The site on this target, a DUF3293 domain-containing protein from a Saprospiraceae bacterium, posed a problem of mixed chemistry. A helix displayed alanine and leucine among charged residues, and the neighbouring loops added a tyrosine, another leucine and several arginines. A binder had to cover the nonpolar surface while accommodating the polar groups around it. The starting point was a helical minibinder of 73 residues.

Target sequence: MDDSYRPIDERLLEAFRQTTYRIFDPPVEIRIGQPNAELDALLLRLSRQNWFFITAWNPGARPLSEADNRRRQRTLLDGLRREDWTVLSGESVADAGDWPPEPSYWVAGAGREAAIAWGRKFGQAAVVFGTLYRRPELLWLQ

Starting binder sequence: SYQARVAELPPDDARKFRALRAVAPGKDEAAASELFDRFMEIRRRARASEGSEEEKDQRFRQKLFDLVAELQQ

The predicted pose of the binder on its target:
């Protein structure tokens, strides 16, 4: 059943697919649907097989103040660090020029269900998920 | 040479080997060639196994992951 808002959901999905999801250190750039040997090597070095990419910034793609977004990011990071996961800092940078970069975290060791639960907990329209040697995918949460 | 053999693989398999090569110990030609032979044996066994193409690919990916854990011991 399609619960999505038709034209807005399609534009938002397209925007998320036309985004670079960047890990700062080591520098890795992730694109939806693109195989990525550097990402696979990172997972292998960490002895992890699953990952997701998440932000607490601007839930539902609705802008908040910078102070509110920083508070949400800190809550997200504190929660993620309580889990037995690797957490690396990064950002998402949309190809379109009117979507500002969003500080984000790449999280390894977590499965698909955790990615969904955490994305929903922080009100996000979508998260990015992947598995070792597989193409990154967008999980739509709304 | 193993380089020529890698070049003959499907692109997805070549990418899998490159990621494995990047994390494996030993950077000389002999280490790379031995790693490639192990990679190809894992690949052969996964492709010969039962199941859908997706299930074979999952077993291949898991065995490559297990190999890295072994090499780190």
């Amino acid at each position: 059943m399609d619960d999505s808002y038709r034209p807005i959901d399609e534009r938002l999905l397209e925007a998320f697919r036309q985004t670079t999801y960047r890990i700062f250190d080591p520098p890795v750039e992730i694109r939806i649907g693109q195989p990525n040997a550097e990402l696979d090597a990172l997972l292998l070095r960490l002895s992890r097989q699953n990952w997701f990419f998440i932000t607490a910034w601007n839930p539902g793609a609705r802008p908040l103040s910078e102070a509110d977004n920083r508070r949400r990011q800190r809550t997200l990071l504190d929660g993620l660090r309580r889990e037995d996961w690797t957490v690396l800092s990064g950002e998402s940078v949309a190809d379109a020029g009117d979507w500002p970069p969003e500080p984000s975290y790449w999280v390894a060791g977590a499965g698909r269900e955790a990615a969904i639960a955490w994305g929903r907990k922080f009100g996000q329209a979508a998260v990015v998920f992947g598995t070792l040697y597989r193409r990154p995918e967008l999980l739509w949460l709304q | 040479s193993y380089q020529a053999r890698v070049a003959e693989l499907p692109p997805d398999d070549a990418r899998k080997f490159r990621a494995l090569r990047a994390v494996a110990p030993g950077k000389d030609e002999a280490a790379a060639s031995e790693l490639f032979d192990r990679f190809m044996e894992i690949r052969r066994r996964a492709r010969a196994s039962e199941g859908s193409e997706e299930e074979k690919d999952q077993r291949f990916r898991q065995k490559l992951f297990d190999l890295v854990a072994e090499l780190q011991q």

All structures and binding effects described here were computed, and none was measured in an experiment. Each mutant was compared with the parent, meaning the best design up to that point, and every swap was made in the binder. Initially, binder helix 2 lay against target P35, D40, A41, L44, R45 and Y133, while helix 4 met target L44, S47 to Q49 and L132 to R134.

The first mutant, K16L+L20I+E54D, was predicted to bind much worse. In the parent, K16 had rested against target Y133 and made a backbone hydrogen bond to it, L20 had grazed target L44 and Y133, and E54 had formed a salt bridge with target R134. The mutant could not be placed reliably on the target, so neither new contacts nor a responsible swap could be identified.

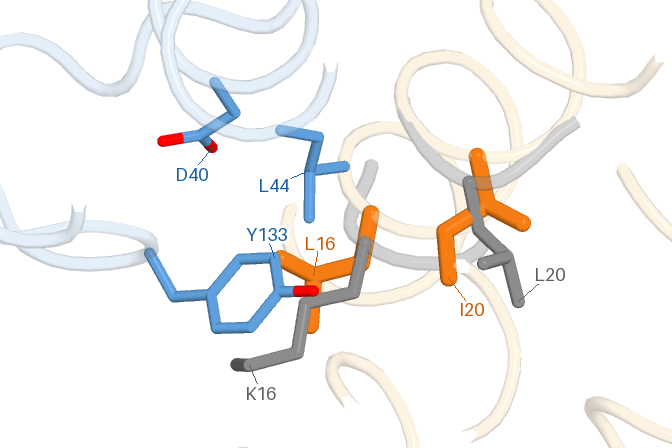
K16L and L20I near target D40, L44 and Y133, with old side chains in gray, new ones in orange and target residues in blue. The close-ups each come from a single predicted structure, whose polar contacts are dashed; the description keeps to bonds found in a majority of the models.

E54Q+D57N+F65L also ranked far lower. Neutralising the two acids on helix 4 removed the salt bridge and a marginal contact, both with target R134. At position 65, phenylalanine had lain against target S47, R48, Q49 and L132, whereas leucine reached L44 but let go of R48. Binder F60 and R61 found new contacts, yet the lost charges, the lost ring or both apparently mattered more.

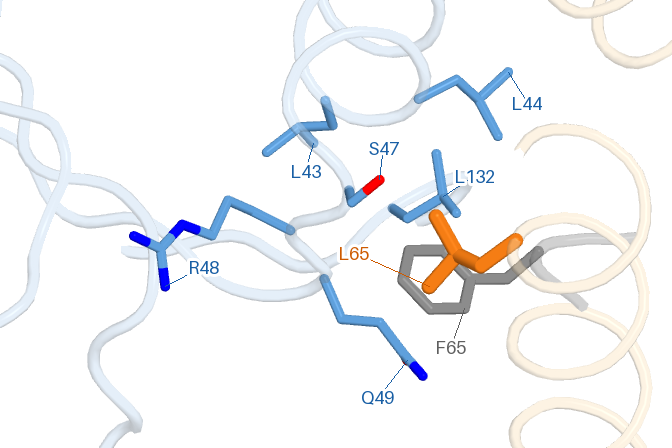
F65L beside target L43, L44, S47, R48, Q49 and L132.

R61E left predicted binding about the same. The arginine on helix 4 had sat close to the like charge of target R134, and glutamate turned this into a salt bridge while staying against target Y133. However, the hydrogen bonds from binder K16 to target Y133 and from binder Q62 to target Q49 disappeared, perhaps cancelling the benefit. The swap was not kept.

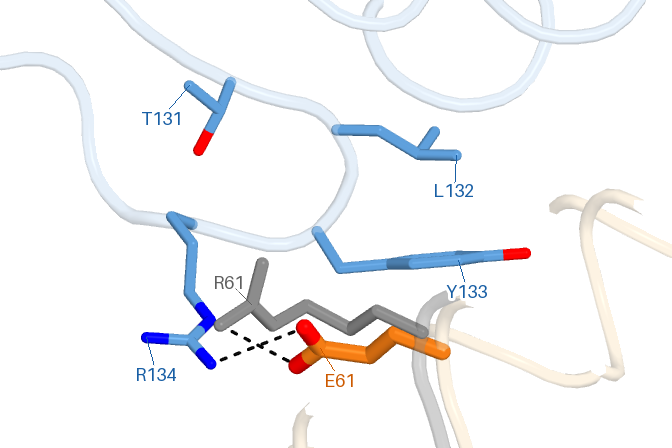
R61E with target T131, L132, Y133 and R134.

K16L+V23Q+R61I was predicted to strengthen binding and became the parent. L16 and I61 both settled against target L132 and Y133, with I61 also touching Q49, while Q23 hydrogen-bonded to the backbone of target A41. The binder shifted, bringing its D12 and D13 onto target Y133 and giving up, among other contacts, the E54 salt bridge. Exchanging two positive side chains for hydrocarbon plausibly suited a leucine and an aromatic ring next to a target arginine, although this mutant could not separate the three swaps.

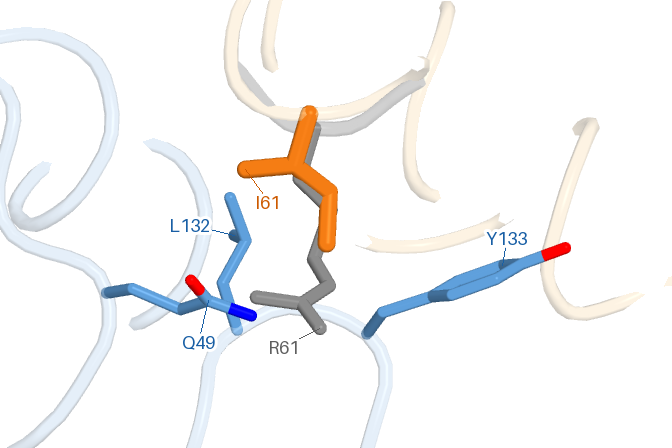
R61I with target Q49, L132 and Y133, the old binder superimposed on the new pose.

With R15F, the binder was far less likely to bind, by the model. R15 on helix 2 had lain along target P35 and A37 and paired with target D40, despite the nearby positive charge of target R135. No dependable pose emerged for the mutant. Phenylalanine cannot form that salt bridge, and a rigid ring may have fitted poorly where a flexible chain had been.

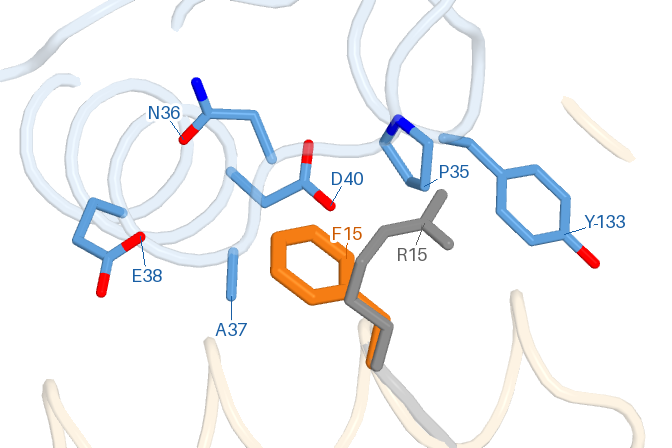
R15F placed on the parent's pose, near target P35, N36, A37, E38, D40 and Y133.

Q23V, which restored the starting residue on helix 2, was predicted to boost binding and was carried forward. Glutamine had hydrogen-bonded to the backbone of target A41 and touched L44 and R45; valine simply nestled against A41 and R45. A hydrogen bond from binder Q72 to the target R45 backbone was also lost. A compact nonpolar group therefore seemed to suit this face of the target helix better than an amide, and the earlier gain could be assigned to K16L and R61I as a pair.

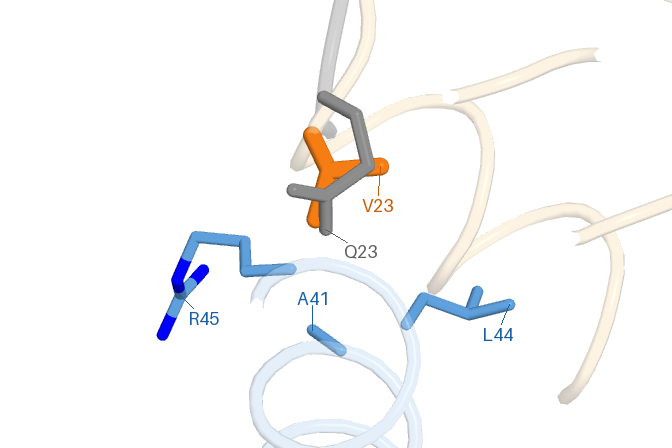
Q23V against target A41, L44 and R45.

D13T ranked lower. The aspartate on helix 2 had both hydrogen-bonded to target Y133 and rested against it. Threonine preserved the bond but not the close fit, and binder F60 also lost touch with the tyrosine. A neutral hydroxyl was probably a poorer partner for the phenol than a carboxylate.

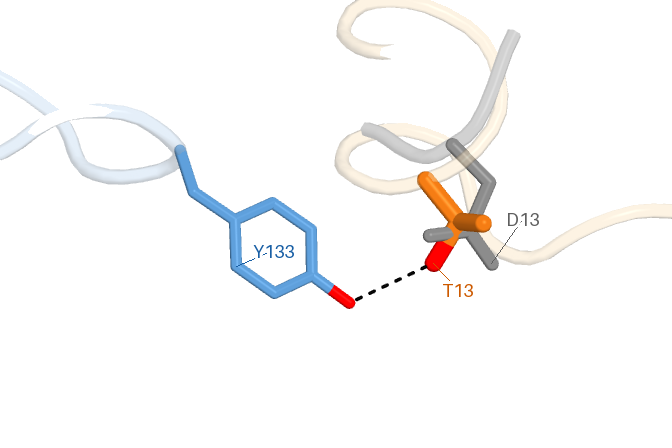
D13T next to target Y133.

R15N+E54R+D57I was predicted to diminish binding sharply, and its placement on the target was uncertain. In this parent, R15 ran along target P35, N36 and A37, paired with D40 and hydrogen-bonded to the Y133 backbone. Binder D57 touched target Y133, whereas E54 had no lasting partner. Short, neutral asparagine was unlikely to reproduce the arginine's network, consistent with R15F, but the two helix 4 swaps may have contributed.

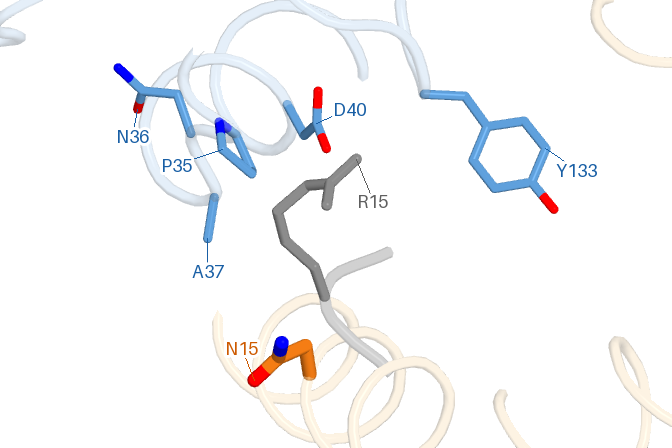
R15N placed on the parent's pose, with target P35, N36, A37, D40 and Y133.

A19P made no appreciable difference to predicted binding and was not adopted. Alanine on helix 2 had sat against target D40 and A41, and proline extended this to A37 and Y133. Binder L16 and L64 gained contacts, while D12 and D13 lost theirs with target Y133. The gains and losses seemed to balance, even though proline often disturbs a helix.

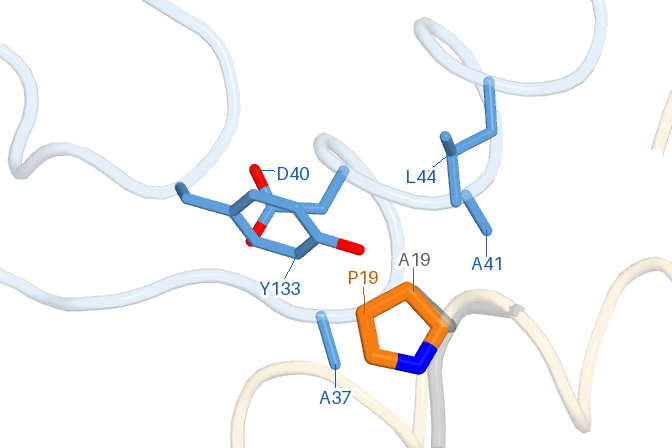
A19P among target A37, D40, A41, L44 and Y133.

D13A was predicted to weaken binding. The methyl group only brushed target Y133 and could not hydrogen-bond to it, and binder D57 also came away from the ring. As with threonine, replacing the aspartate appeared to loosen the group of side chains surrounding the tyrosine.

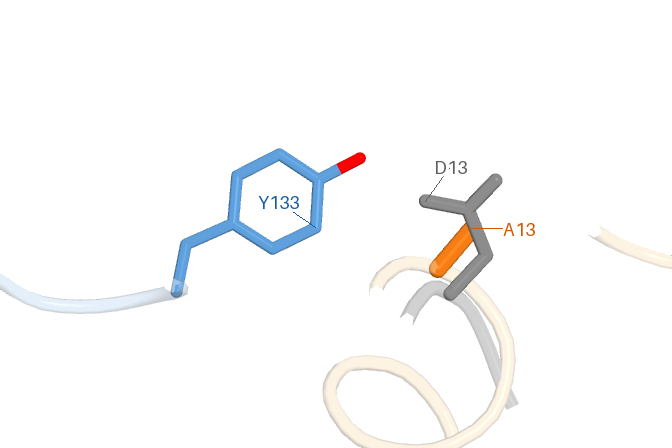
D13A beside target Y133.

D13V+A22F+Q58T ranked much lower. V13 had no lasting hold on target Y133, and T58 on helix 4 lost the hydrogen bond that glutamine had made to target Q49. F22 on helix 2 covered target A37, E38 and A41, where alanine had only skimmed A41, and the pose moved. The added surface apparently did not repay the two missing hydrogen bonds, or its bulk was itself disruptive.

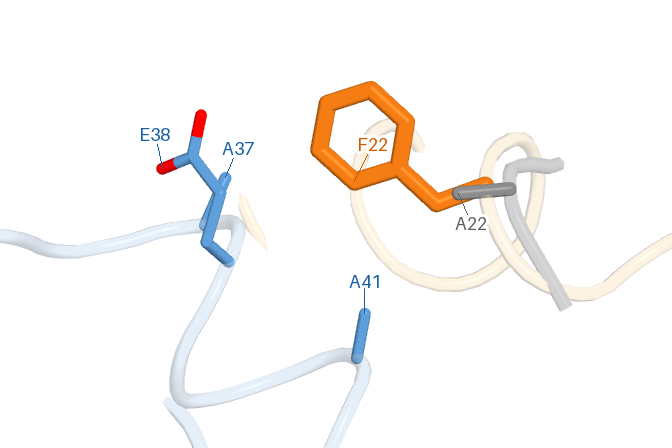
A22F over target A37, E38 and A41.

F65Y was less likely to bind, by the model. Tyrosine retained the phenylalanine's contacts with target L44, S47, R48, Q49 and L132, and added one with L43 and a hydrogen bond to the R48 backbone. The contacts thus did not explain the decline. One possibility was that stripping water from the hydroxyl cost more than the new bond returned.

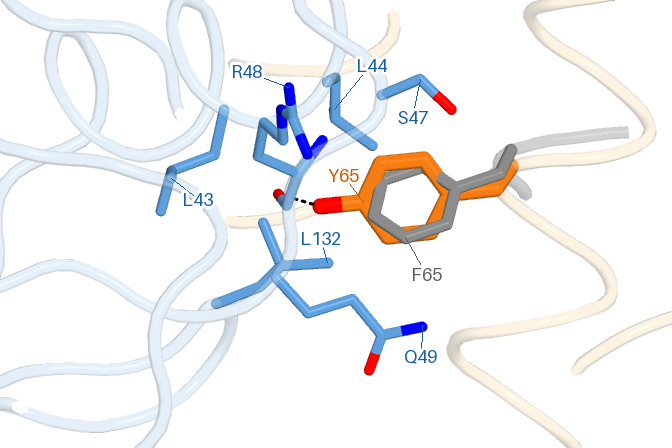
F65Y amid target L43, L44, S47, R48, Q49 and L132.

R47K+F60Y+F65K was predicted to bind far worse and yielded no trustworthy complex. In the parent, binder R47 had reached from helix 3 to hydrogen-bond with target Y133, and F60 on helix 4 had leaned on the same residue. Putting a lysine charge at position 65, between two target leucines and near target R48, was a likely liability, though it was not tested alone.

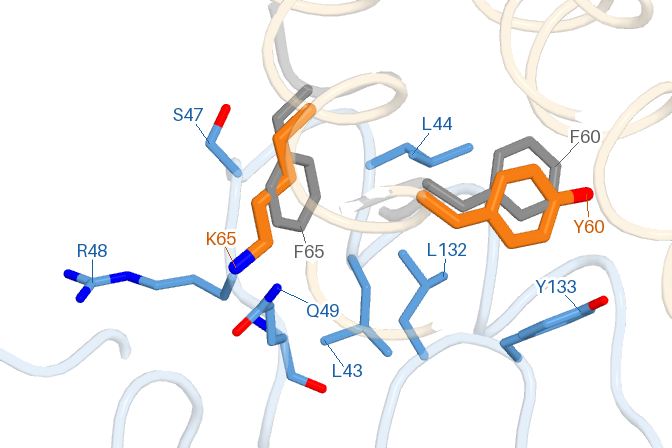
F65K and F60Y placed on the parent's pose, near target L43, L44, S47, R48, Q49, L132 and Y133.

D12G+A19N+L20I, all on helix 2, ranked far below the parent. D12 had touched target Y133, A19 had fitted against target D40 and A41, and L20 had lain at the edge of target L44. The mutant's pose was too uncertain to read. Glycine may have destabilised the helix, asparagine may have crowded the target, and isoleucine's branching may have altered the packing.

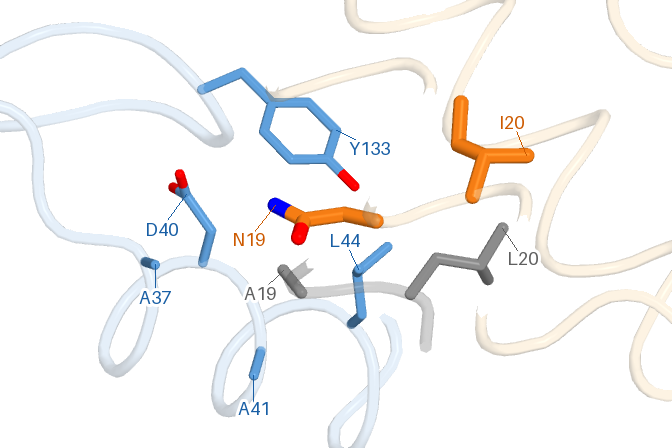
A19N and L20I near target A37, D40, A41, L44 and Y133.

R47P was predicted to weaken binding greatly. The hydrogen bond from this helix 3 position to target Y133 vanished, and although binder R43 supplied another, D13 and F60 no longer sat against the tyrosine and L16 left target L132. Such scattered losses suggested that proline disturbed the helix as well as removing a bonding partner.

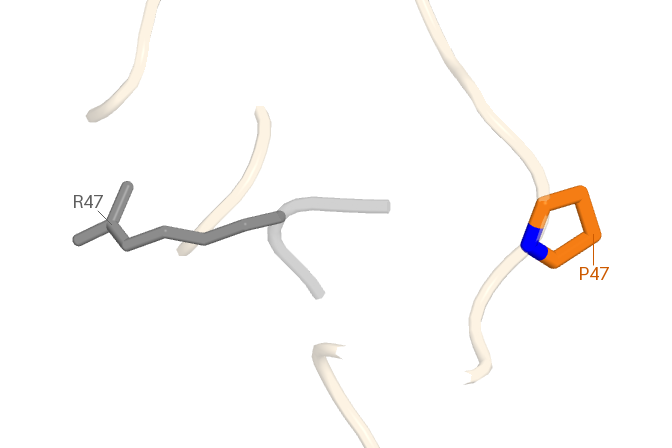
R47P, with the old binder superimposed on the new pose and no target residue near enough to be drawn.

L16W+V23L+Q58E was much less likely to bind, by the model, and had no reliable pose. It enlarged the side chains that had met target L132 and Y133 (position 16) and A41 and R45 (position 23), and put a charge on the hydrogen-bonding partner of target Q49. Overcrowding along helix 2 was plausible, but no single swap could be blamed.

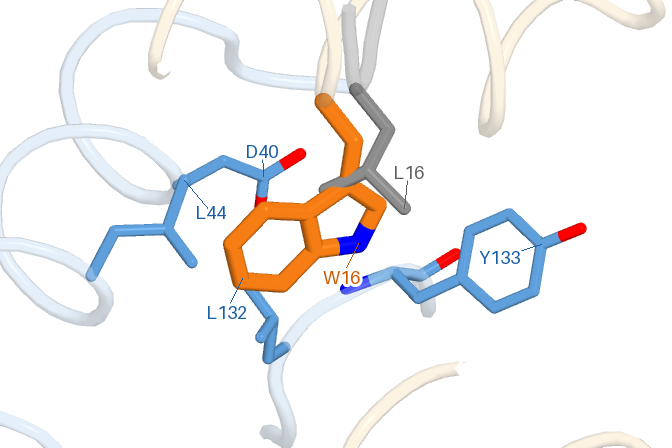
L16W placed on the parent's pose, with target D40, L44, L132 and Y133.

F65H was predicted to bind worse. Histidine touched the same target residues as phenylalanine and, like tyrosine, hydrogen-bonded to the backbone of target R48. Both polar rings fell short despite that bond, which suggested that nonpolar surface was the more valuable feature here.

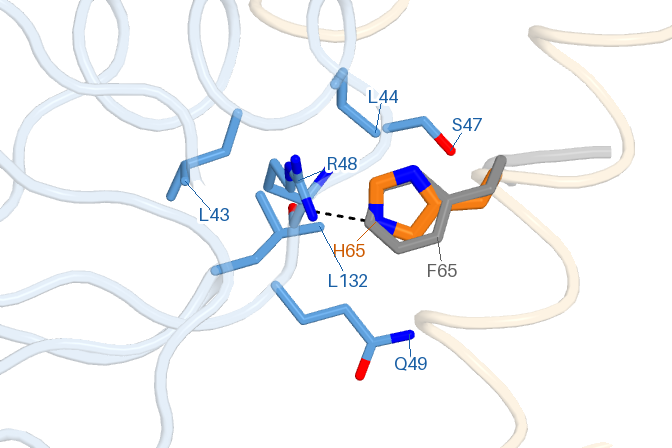
F65H with target L43, L44, S47, R48, Q49 and L132.

F65G was predicted to diminish binding severely. Without the ring, position 65 made only glancing contact with target L44 and R45. The binder moved, and although helix 2 picked up new contacts, its D13 left target Y133 and its R15 left target P35. The phenylalanine thus appeared to anchor the whole pose, though glycine may also have weakened helix 4.

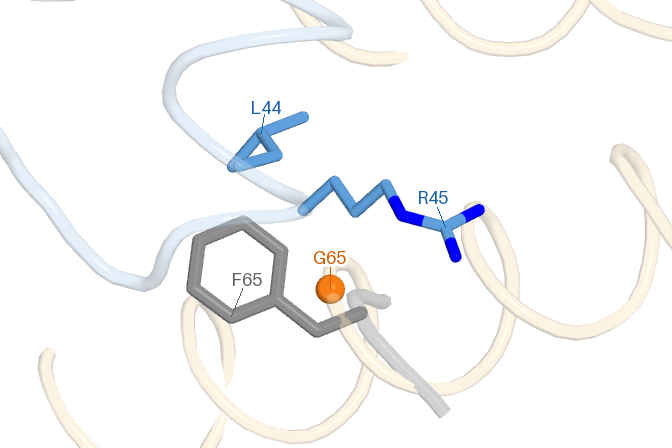
F65G near target L44 and R45, the old binder superimposed on the new pose.

L20A ranked much lower. This helix 2 leucine had hardly reached target L44, so its direct contact could not readily account for the drop. With alanine, binder F39 and L64 met target L44, while D12 and D13 came off target Y133. L20 may have supported the binder's own core and so positioned its neighbours.

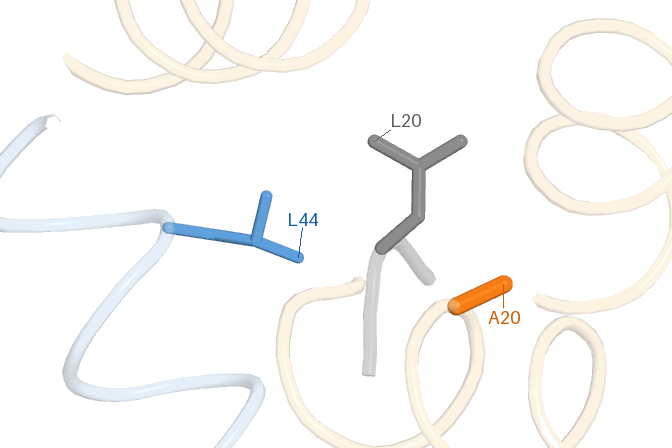
L20A beside target L44.

The best design overall was the parent obtained with Q23V. It differed from the start only by K16L+R61I, was predicted to bind far better, and had a confidently modelled interface.

Final binder sequence: SYQARVAELPPDDARLFRALRAVAPGKDEAAASELFDRFMEIRRRARASEGSEEEKDQRFIQKLFDLVAELQQ

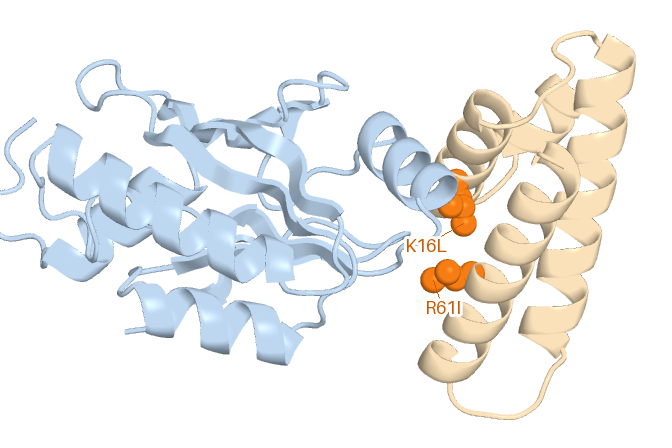
The final complex, with the target in pale blue, the binder in pale orange and the side chains that differ from the start as orange spheres.

Taken together, the predictions favored nonpolar cover for the target's leucines and tyrosine, bordered by specific polar contacts. Binder L16 and I61, supported as a pair, covered target L132 and Y133. Position 65 preferred phenylalanine, spanning target L44, S47 to Q49 and L132, with V68 also against L44. Compact side chains suited the target helix: valine at 23, and alanine or proline at 19. Around this centre, the predictions favored arginine at 15 for target D40, and aspartate at 13 and arginine at 47 for target Y133. Q58, which bonded to target Q49, and F60, against target Y133, were never changed alone, so their importance remained less certain.

The changes to avoid, by the model, were a polar ring or a missing side chain at 65, glutamine at 23, replacement of R15 or D13, proline at 47 and truncation of L20. An extra hydrogen bond or salt bridge did not by itself improve predicted binding, and a salt bridge to target R134 was dispensable.